# Nanobody Substitutions Against a Bacterial Nucleotidyltransferase Domain

Target, a nucleotidyltransferase domain-containing protein from Burkholderiales bacterium: MTPSEALNLHREALRQLCRSYGFARPCVFGSVLTHTDTEDSDLDLLVESQDGTTLFTLAGLEQDAQVLTGVRVSVLTPGFLSPKYRDRVMRQAEPL

Starting nanobody, numbered sequentially along the chain: EVQLVESGGGLVQAGGSLRLSCVASGIILSDSPNAWYRQPPGNERDWVATIFGRIPLYADSVKGRFTVSRDNAKNTLYLQMNSLEPEDTATYYCWDNKHDIWGQGTLVTVSS

Co-folded model of the target and the binder:
Amino acid sequence: MTPSEALNLHREALRQLCRSYGFARPCVFGSVLTHTDTEDSDLDLLVESQDGTTLFTLAGLEQDAQVLTGVRVSVLTPGFLSPKYRDRVMRQAEPL
Amino acid sequence: EVQLVESGGGLVQAGGSLRLSCVASGIILSDSPNAWYRQPPGNERDWVATIFGRIPLYADSVKGRFTVSRDNAKNTLYLQMNSLEPEDTATYYCWDNKHDIWGQGTLVTVSS
């Protein structure tokens, strides 16, 4: 199953899972948006860092999202991106 | 034999309530996220609610009106539906994530 196929089946449930972690405006980015995703691709999510967000918070969301969608999920915040890539990602990202 | 069997559907007036049940056999529901989906007449199947261990998730269209729960001793998933609207008319399906199995569905018709 590709990340694009997983989104087709699980998009709204995944959005609500992100919200349950306190991330009100989760976005997708990366190969799903360029339609270059394969069965080896991650589903790339972008969330806004909040008070109390830790690496454990993000890892927990990644694991729950993988269980929900059946694909590997990578969850990033803008602060984890280099400034150059951050600008590109922020422009391309679409709401989940 | 592994199966999910939904029950509790029927005809109800707008503003009314129904409780759906989904009994599992051959698997243990608590080992997996479980969900309710619905298929309105002539439309695609839409996500309604998921129970993730003890954490419920809801589609925006049903939040505040529907409650998903699970009784692990009875191996049964429930959907309490309150304040029903005609737009809630659909066949409701139970789904187990881990095994990717569906029930046969139970029809809910909400009349105005």
């Amino acid at each position: 199953m590709t990340p694009s196929e997983a989104l087709n089946l699980h998009r709204e449930a995944l959005r609500q899972l992100c919200r349950s972690y306190g991330f009100a405006r989760p976005c997708v980015f990366g190969s799903v948006l360029t339609h270059t995703d394969t069965e080896d691709s991650d589903l790339d999510l972008l969330v806004e860092s909040q008070d109390g967000t830790t690496l454990f918070t993000l890892a927990g969301l990644e694991q729950d999202a993988q269980v929900l969608t059946g694909v590997r999920v990578s969850v990033l915040t803008p602060g984890f991106l280099s400034p150059k890539y951050r600008d590109r990602v922020m422009r391309q990202a679409e709401p989940l | 034999e592994v199966q999910l069997v939904e029950s509790g559907g029927g005809l109800v007036q707008a503003g009314g309530s129904l409780r759906l049940s989904c009994v599992a056999s051959g698997i243990i529901l608590s080992d997996s996220p479980n969900a309710w989906y619905r298929q309105p007449p002539g439309n695609e199947r839409d996500w309604v609610a998921t129970i993730f261990g003890r954490i419920p998730l809801y589609a925006d269209s049903v939040k505040g009106r529907f409650t998903v729960s699970r009784d692990n001793a009875k191996n049964t998933l429930y959907l309490q539906m309150n304040s029903l609207e005609p737009e809630d008319t659909a066949t409701y399906y139970c789904w187990d994530n881990k095994h990717d199995i569906w029930g046969q569905g139970t029809l809910v018709t909400v009349s105005s």

The structures and binding effects described here were all inferred by computation; none was observed in an experiment.

## CDR2, position 52 and its neighbors

Trial 1 carried one substitution, Phe52Ser, in CDR2 of the nanobody. It was expected to reduce affinity, so the starting design remained the best design so far. In that design, binder Phe52 packed against target residues Asp64, Val67 and Leu68. Once serine took its place, the model could not settle on a reliable position for the side chain. A likely reason is that serine is small and polar, and so offers little to the nonpolar side chains of Val67 and Leu68.

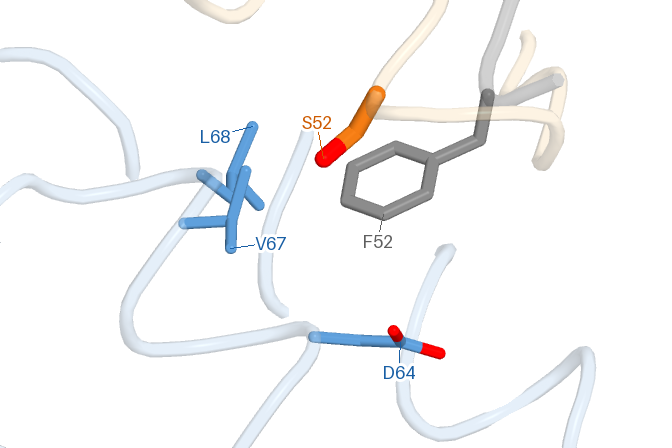
Phe52Ser, with the old side chain in gray, the new one in orange and target residues Asp64, Val67 and Leu68 in blue. Only one of the repeated predictions is pictured each time, with dashes for its possible hydrogen bonds; the text counts only contacts that most of the models share.

Trial 2 combined three CDR2 substitutions: Phe52Tyr, Leu57Gly and Tyr58Trp. By the model, the triple variant was less likely to bind than the best design so far, and it was not carried forward. Phe52 had packed on Asp64, Val67 and Leu68 of the target, Leu57 had packed on Gln16 and Leu17, and Tyr58 had only grazed Gln16. None of the three replacements could be placed with confidence. Glycine has no side chain with which to replace leucine's nonpolar contact, which may have contributed, but the trial cannot divide the loss among the three changes.

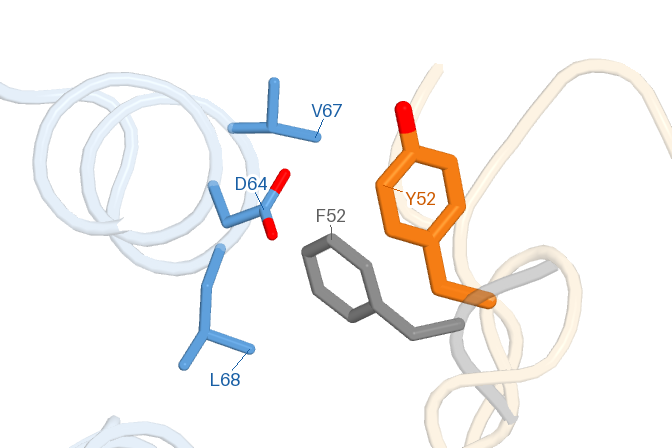
Phe52Tyr, laid onto the earlier design's pose, with target residues Asp64, Val67 and Leu68.

## CDR2, positions 57 to 59

Trial 3 changed a single residue, Leu57Asn, near the end of CDR2. Computed binding went down, and the best design so far was kept. The original Leu57 packed on target residues Gln16 and Leu17, whereas Asn57 had no dependable placement. Asparagine is close to leucine in size but polar, so the loss probably reflects a poorer match to the nonpolar side chain of Leu17.

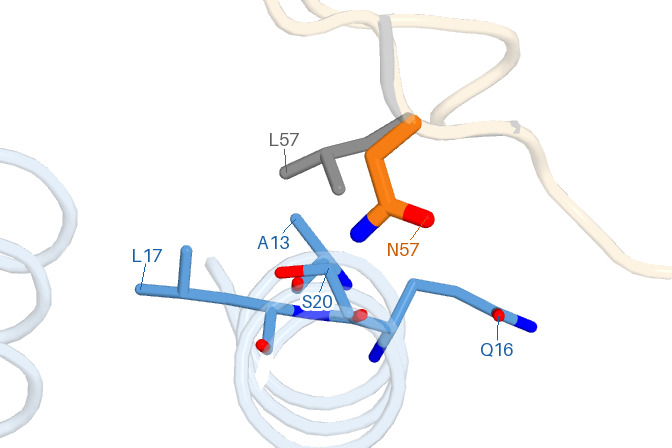
Leu57Asn, laid onto the earlier design's pose, with target residues including Gln16 and Leu17.

Trial 4 carried Tyr58His, one position further along. This substitution was predicted to be advantageous, and the variant became the best design so far. The contacts do not show why: Tyr58 had touched target Gln16 only lightly, and His58 did the same. Histidine is smaller than tyrosine and still aromatic, but nothing in the modelled interface ties the gain to either property.

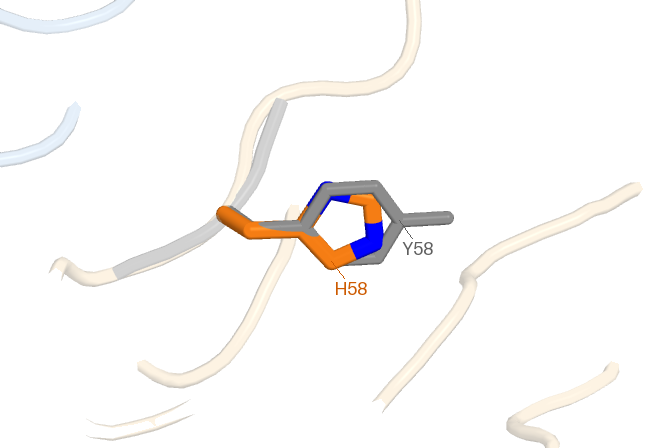
Tyr58His, with no target residue close enough to be drawn.

Trial 5, built on the design with His58, combined Leu57His and Ala59Gly in CDR2 with Asn97His in CDR3. The combination was predicted to be severely damaging, and it was set aside. Before the change, Leu57 packed on target Gln16 and Leu17, Ala59 made slight contact with Glu12, and the side chain of Asn97 hydrogen-bonded to the backbone of Leu68. The model gave no trustworthy position for any of the new residues. Replacing nonpolar Leu57 with a more polar histidine plausibly played a part, though the three effects cannot be separated.

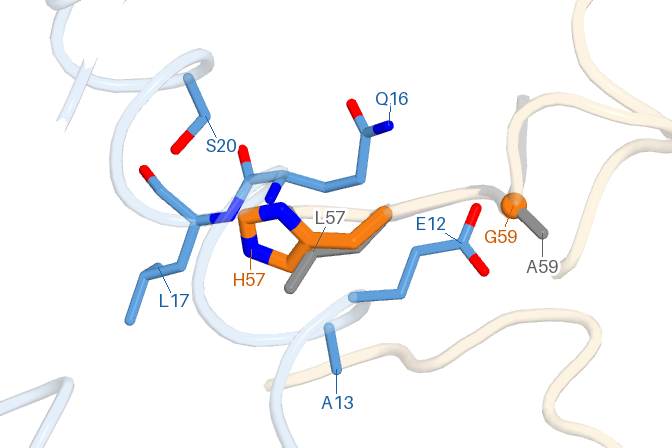
Leu57His and Ala59Gly, laid onto the earlier design's pose, with target residues including Glu12, Gln16 and Leu17.

Trial 6 returned to position 57 alone, with Leu57Ala. It was expected to hurt binding badly, and the best design so far did not change. Leucine's packing on target Gln16 and Leu17 was no longer confidently modelled once alanine was there. Alanine is nonpolar, like leucine, but much shorter. The inference is that nonpolar character alone does not suffice at this position and that the side chain also needs some length.

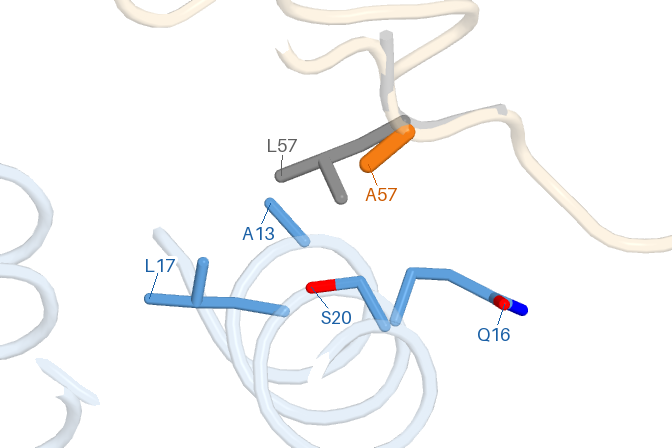
Leu57Ala, laid onto the earlier design's pose, with target residues including Gln16 and Leu17.

## The CDR2 tip and CDR3

Trial 7 joined three substitutions: Gly53Arg and Ile55Val in CDR2, and Asn97Pro in CDR3. Together they were expected to enhance affinity, and the triple variant became the best design so far. Gly53 had made no steady contact with the target, while Arg53 formed a salt bridge with target Asp64. Ile55 had brushed Ser20, a touch that Val55 did not keep. At position 97, the side-chain hydrogen bond from asparagine to the backbone of Leu68 disappeared, and proline lightly touched His10 instead. Phe52, itself unchanged, also came to pack on Leu17. The new pairing of opposite charges is a reasonable explanation for the gain, but this trial alone could not assign it to one substitution.

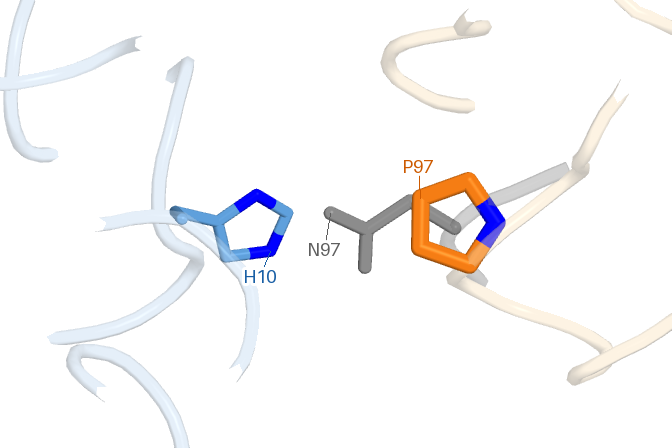
Asn97Pro, with the old binder laid onto the new pose, and target residue His10.

## CDR2, position 57

Trial 8 carried Leu57Ile. By the model this variant was less likely to bind, and it was not adopted. Here the contacts offer no explanation, because Ile57 still packed on target Gln16 and Leu17, just as Leu57 had. The two residues are equally nonpolar isomers that differ in where the side chain branches. Shape may therefore matter at this position, but that remains a guess.

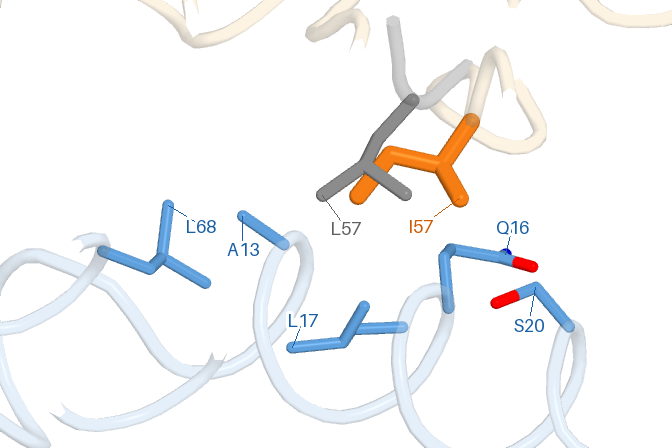
Leu57Ile, with target residues including Gln16, Leu17 and Leu68.

## CDR2, position 53 opposite Asp64

Trial 9 changed the newly introduced arginine: Arg53Phe. Computed binding went down sharply, and Arg53 stayed in the best design so far. Arg53 had formed a salt bridge with target Asp64, while Phe53 could not be positioned reliably. Phenylalanine is uncharged and cannot replace that ionic contact, which probably accounts for much of the loss.

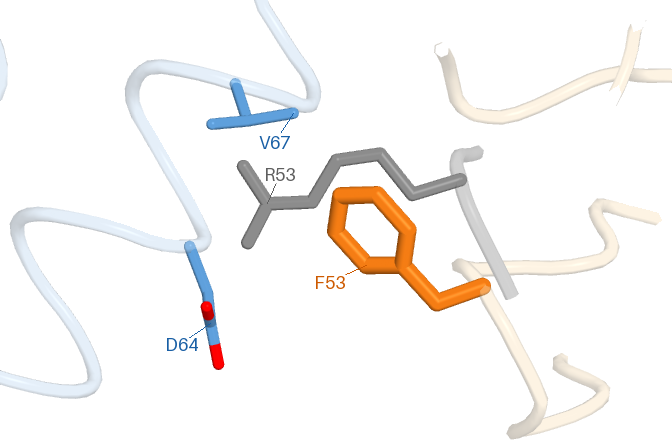
Arg53Phe, with target residues Asp64 and Val67.

Trial 10 placed a different residue at the same position: Arg53Lys. It was predicted to be tolerated, with affinity about the same, so the best design so far was left as it was. Lys53 kept the salt bridge with target Asp64. Both side chains are long and positively charged, which fits the near-equal result.

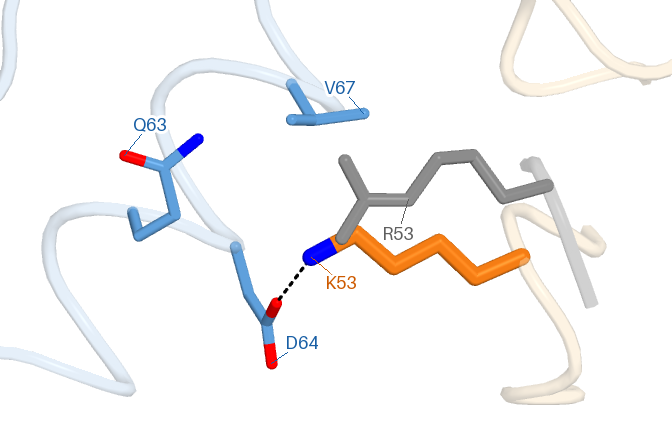
Arg53Lys, with target residues Gln63, Asp64 and Val67.

Trial 11 changed three loops at once: Pro33Ala in CDR1, Arg53Ile in CDR2 and Pro97Tyr in CDR3. This set was predicted to be strongly damaging and was not kept. Pro33 had packed on target Leu68, Arg53 had been paired with Asp64, and Pro97 had lightly touched His10. All three replacements lacked a confident placement. Isoleucine, having no charge, could not preserve the salt bridge, and that likely contributed; the shares of the other two changes are unknown.

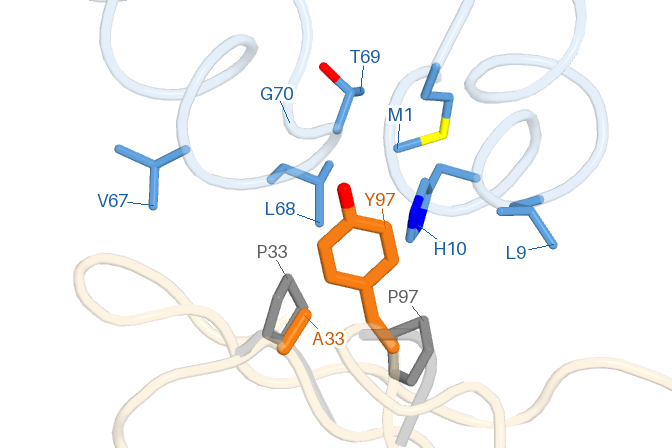
Pro97Tyr and Pro33Ala, laid onto the earlier design's pose, with target residues including His10, Val67 and Leu68.

Trial 12 carried Arg53Gly, restoring the residue that the starting design had at this position. It was expected to reduce affinity by a large margin, and arginine was retained. Gly53 made no steady contact with the target, so the salt bridge with Asp64 was gone. Binder Tyr37 gained packing on Leu9 and a hydrogen bond with His10, yet the prediction was still much poorer. Because glycine has no side chain to carry a charge, the result supports the idea that Arg53 was important to the gain in trial 7.

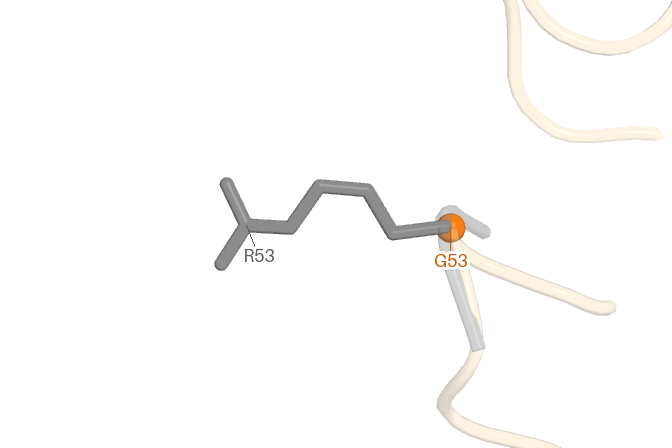
Arg53Gly, with the old binder laid onto the new pose and no target residue close enough to be drawn.

## CDR2, positions 57 and 50

Trial 13 repeated Leu57Asn, now in the improved background. The substitution was again predicted to be damaging, this time by a large margin, and was rejected. Leu57 still packed on target Gln16 and Leu17 in the best design so far, and Asn57 again had no dependable placement. As before, a polar side chain appears to be a poor substitute for a nonpolar one beside Leu17.

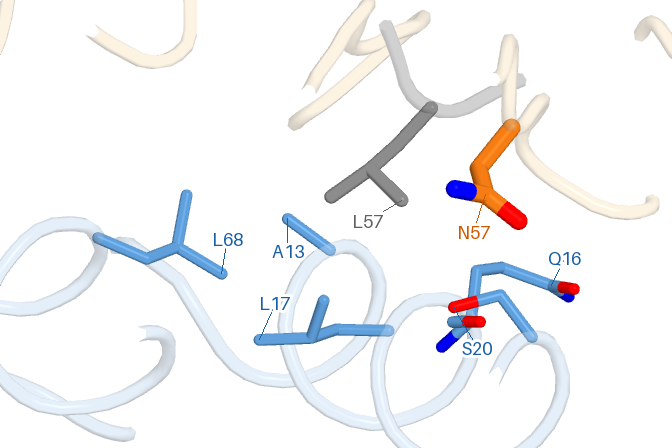
Leu57Asn, with target residues including Gln16, Leu17 and Leu68.

Trial 14 carried Thr50Arg, at the start of CDR2. The model made this variant much less likely to bind, and the best design so far stood. Thr50 had made only slight contact with target Ala13 and Leu68, and the arginine could not be placed with confidence. A long, charged side chain probably suits these small or nonpolar neighbors poorly.

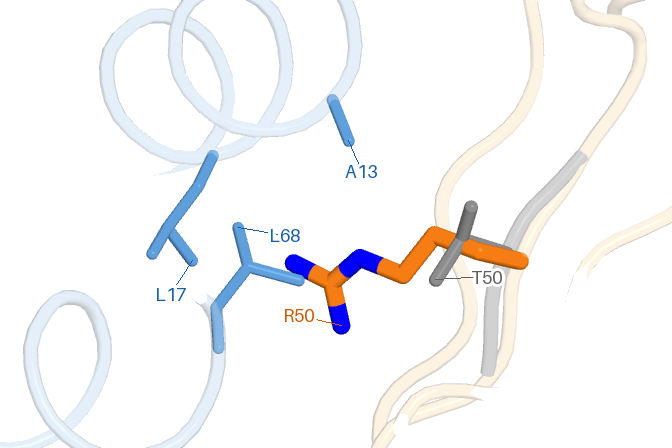
Thr50Arg, laid onto the earlier design's pose, with target residues Ala13, Leu17 and Leu68.

## CDR1 and CDR2 around Val67 and Leu68

Trial 15 combined Pro33Ile in CDR1 with Phe52Ala and Arg53Phe in CDR2. The trio was expected to hurt binding, and none of it was carried forward. Pro33 had packed on target Leu68; Ile33 packed on Val67 instead. Phe52 had packed on Leu17, Asp64, Val67 and Leu68, but Ala52 held no steady contact. The salt bridge from Arg53 to Asp64 gave way to a faint touch from Phe53. Tyr37 gained a hydrogen bond with His10. The loss of the charge pair is a likely contributor, although the trial does not isolate it.

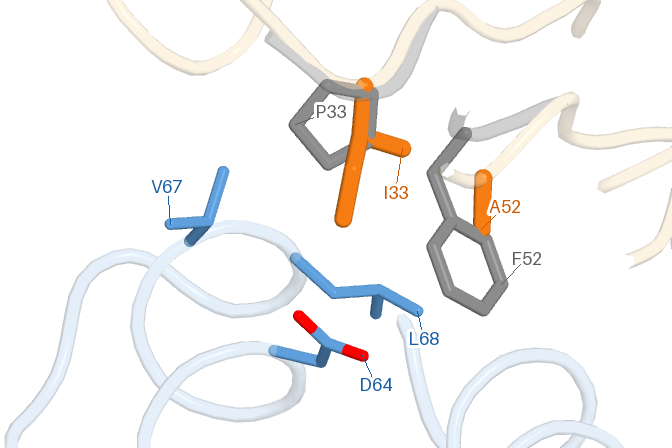
Pro33Ile and Phe52Ala, with the old binder laid onto the new pose, and target residues Asp64, Val67 and Leu68.

Trial 16 carried Phe52Val alone. Computed binding went up, and Val52 entered the best design so far. Valine kept the packing on target Asp64, Val67 and Leu68, although the contact with Leu17 was lost. Neighboring Arg53 also gained packing on Gln63. Valine is smaller than phenylalanine but still nonpolar, which seems to be enough to serve Val67 and Leu68.

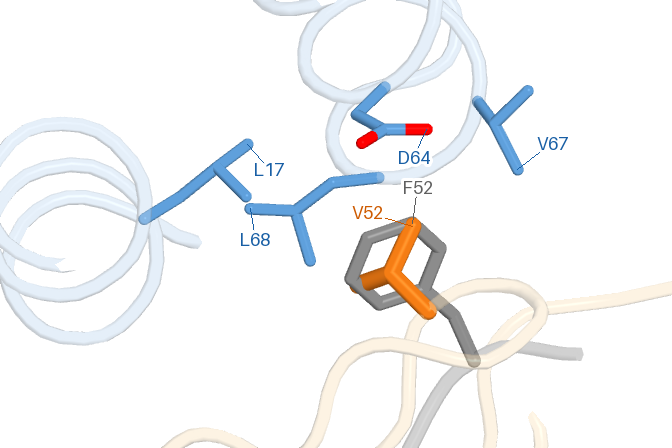
Phe52Val, with target residues Leu17, Asp64, Val67 and Leu68.

Trial 17 carried Thr50Ala. It was predicted to be damaging, and Thr50 was kept. Ala50 lost the slight contacts with target Ala13 and Leu68, and the surroundings shifted as well. Pro33 no longer packed on Leu68, and Val52 gave up Val67 and Leu68 for Leu17. Tyr37 gained packing on Leu9 and a hydrogen bond with His10. The lost nonpolar contacts around Val67 and Leu68 plausibly outweighed those gains.

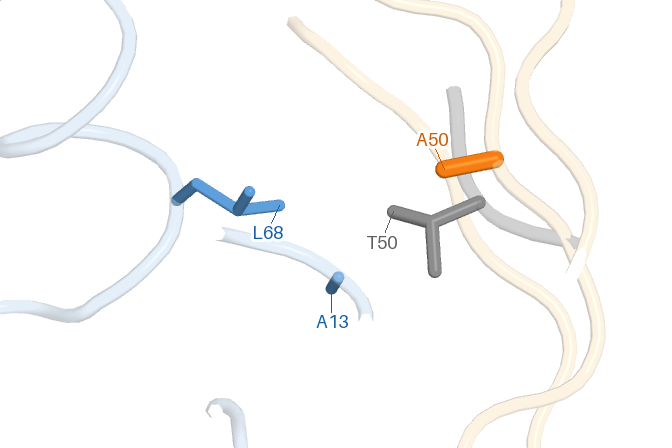
Thr50Ala, with target residues Ala13 and Leu68.

## The complete interface

The overall best was the design from trial 16. It differs from the start by Phe52Val, Gly53Arg, Ile55Val, Tyr58His and Asn97Pro, and it is predicted to bind far better. Confidence in its modelled interface is moderate.

Final design: EVQLVESGGGLVQAGGSLRLSCVASGIILSDSPNAWYRQPPGNERDWVATIVRRVPLHADSVKGRFTVSRDNAKNTLYLQMNSLEPEDTATYYCWDPKHDIWGQGTLVTVSS

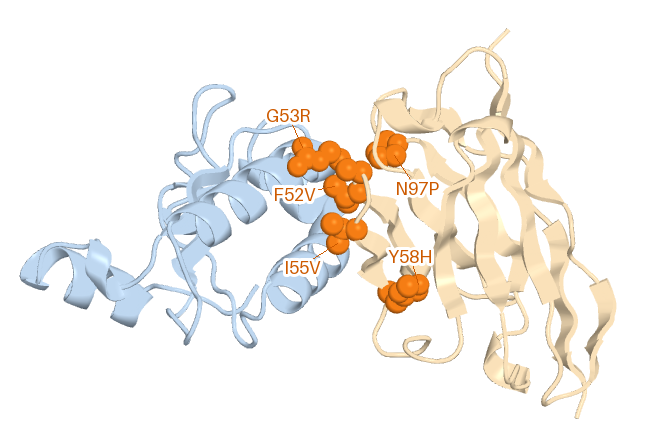
The whole final complex, with the target in pale blue, the binder in pale orange and the side chains that differ from the start as orange spheres.

## What this target wants from a binder

The predictions favor a long, positively charged side chain at binder position 53, opposite target Asp64. Arginine and lysine scored alike there, while phenylalanine and glycine, each tried alone, were much poorer.

At position 57, they favor leucine against target Gln16 and Leu17. Asparagine and alanine were both predicted to be worse, and even isoleucine lost ground while keeping the same contacts. Both nonpolar character and side-chain shape may therefore matter.

Position 52 calls for a nonpolar side chain facing Val67 and Leu68. Valine was favored over phenylalanine, and serine was disfavored. Tyrosine and alanine appeared only in losing combinations, so their own effects remain unclear.

Threonine is the favored choice at position 50, where both arginine and alanine were predicted to hurt. Histidine at position 58 was favored over tyrosine, for reasons the contacts do not reveal. Proline at position 97 arrived in a successful combination, so its separate value is unknown, as is that of valine at position 55. Pro33 packs on Val67 and Leu68, but its replacements were never tested alone.

The rest of the modelled interface was never varied. Trp47 packs on Glu12, Ala13 and Gln16, and Trp95 packs on Leu9 and His10. Asp60 forms a salt bridge with Arg19 and a hydrogen bond with Gln16, which Lys63 also hydrogen-bonds. Keeping these residues is the cautious choice, though their importance is untested.

Above all, the predictions advise against removing the positive charge opposite Asp64, and against placing polar or shortened side chains beside Leu17.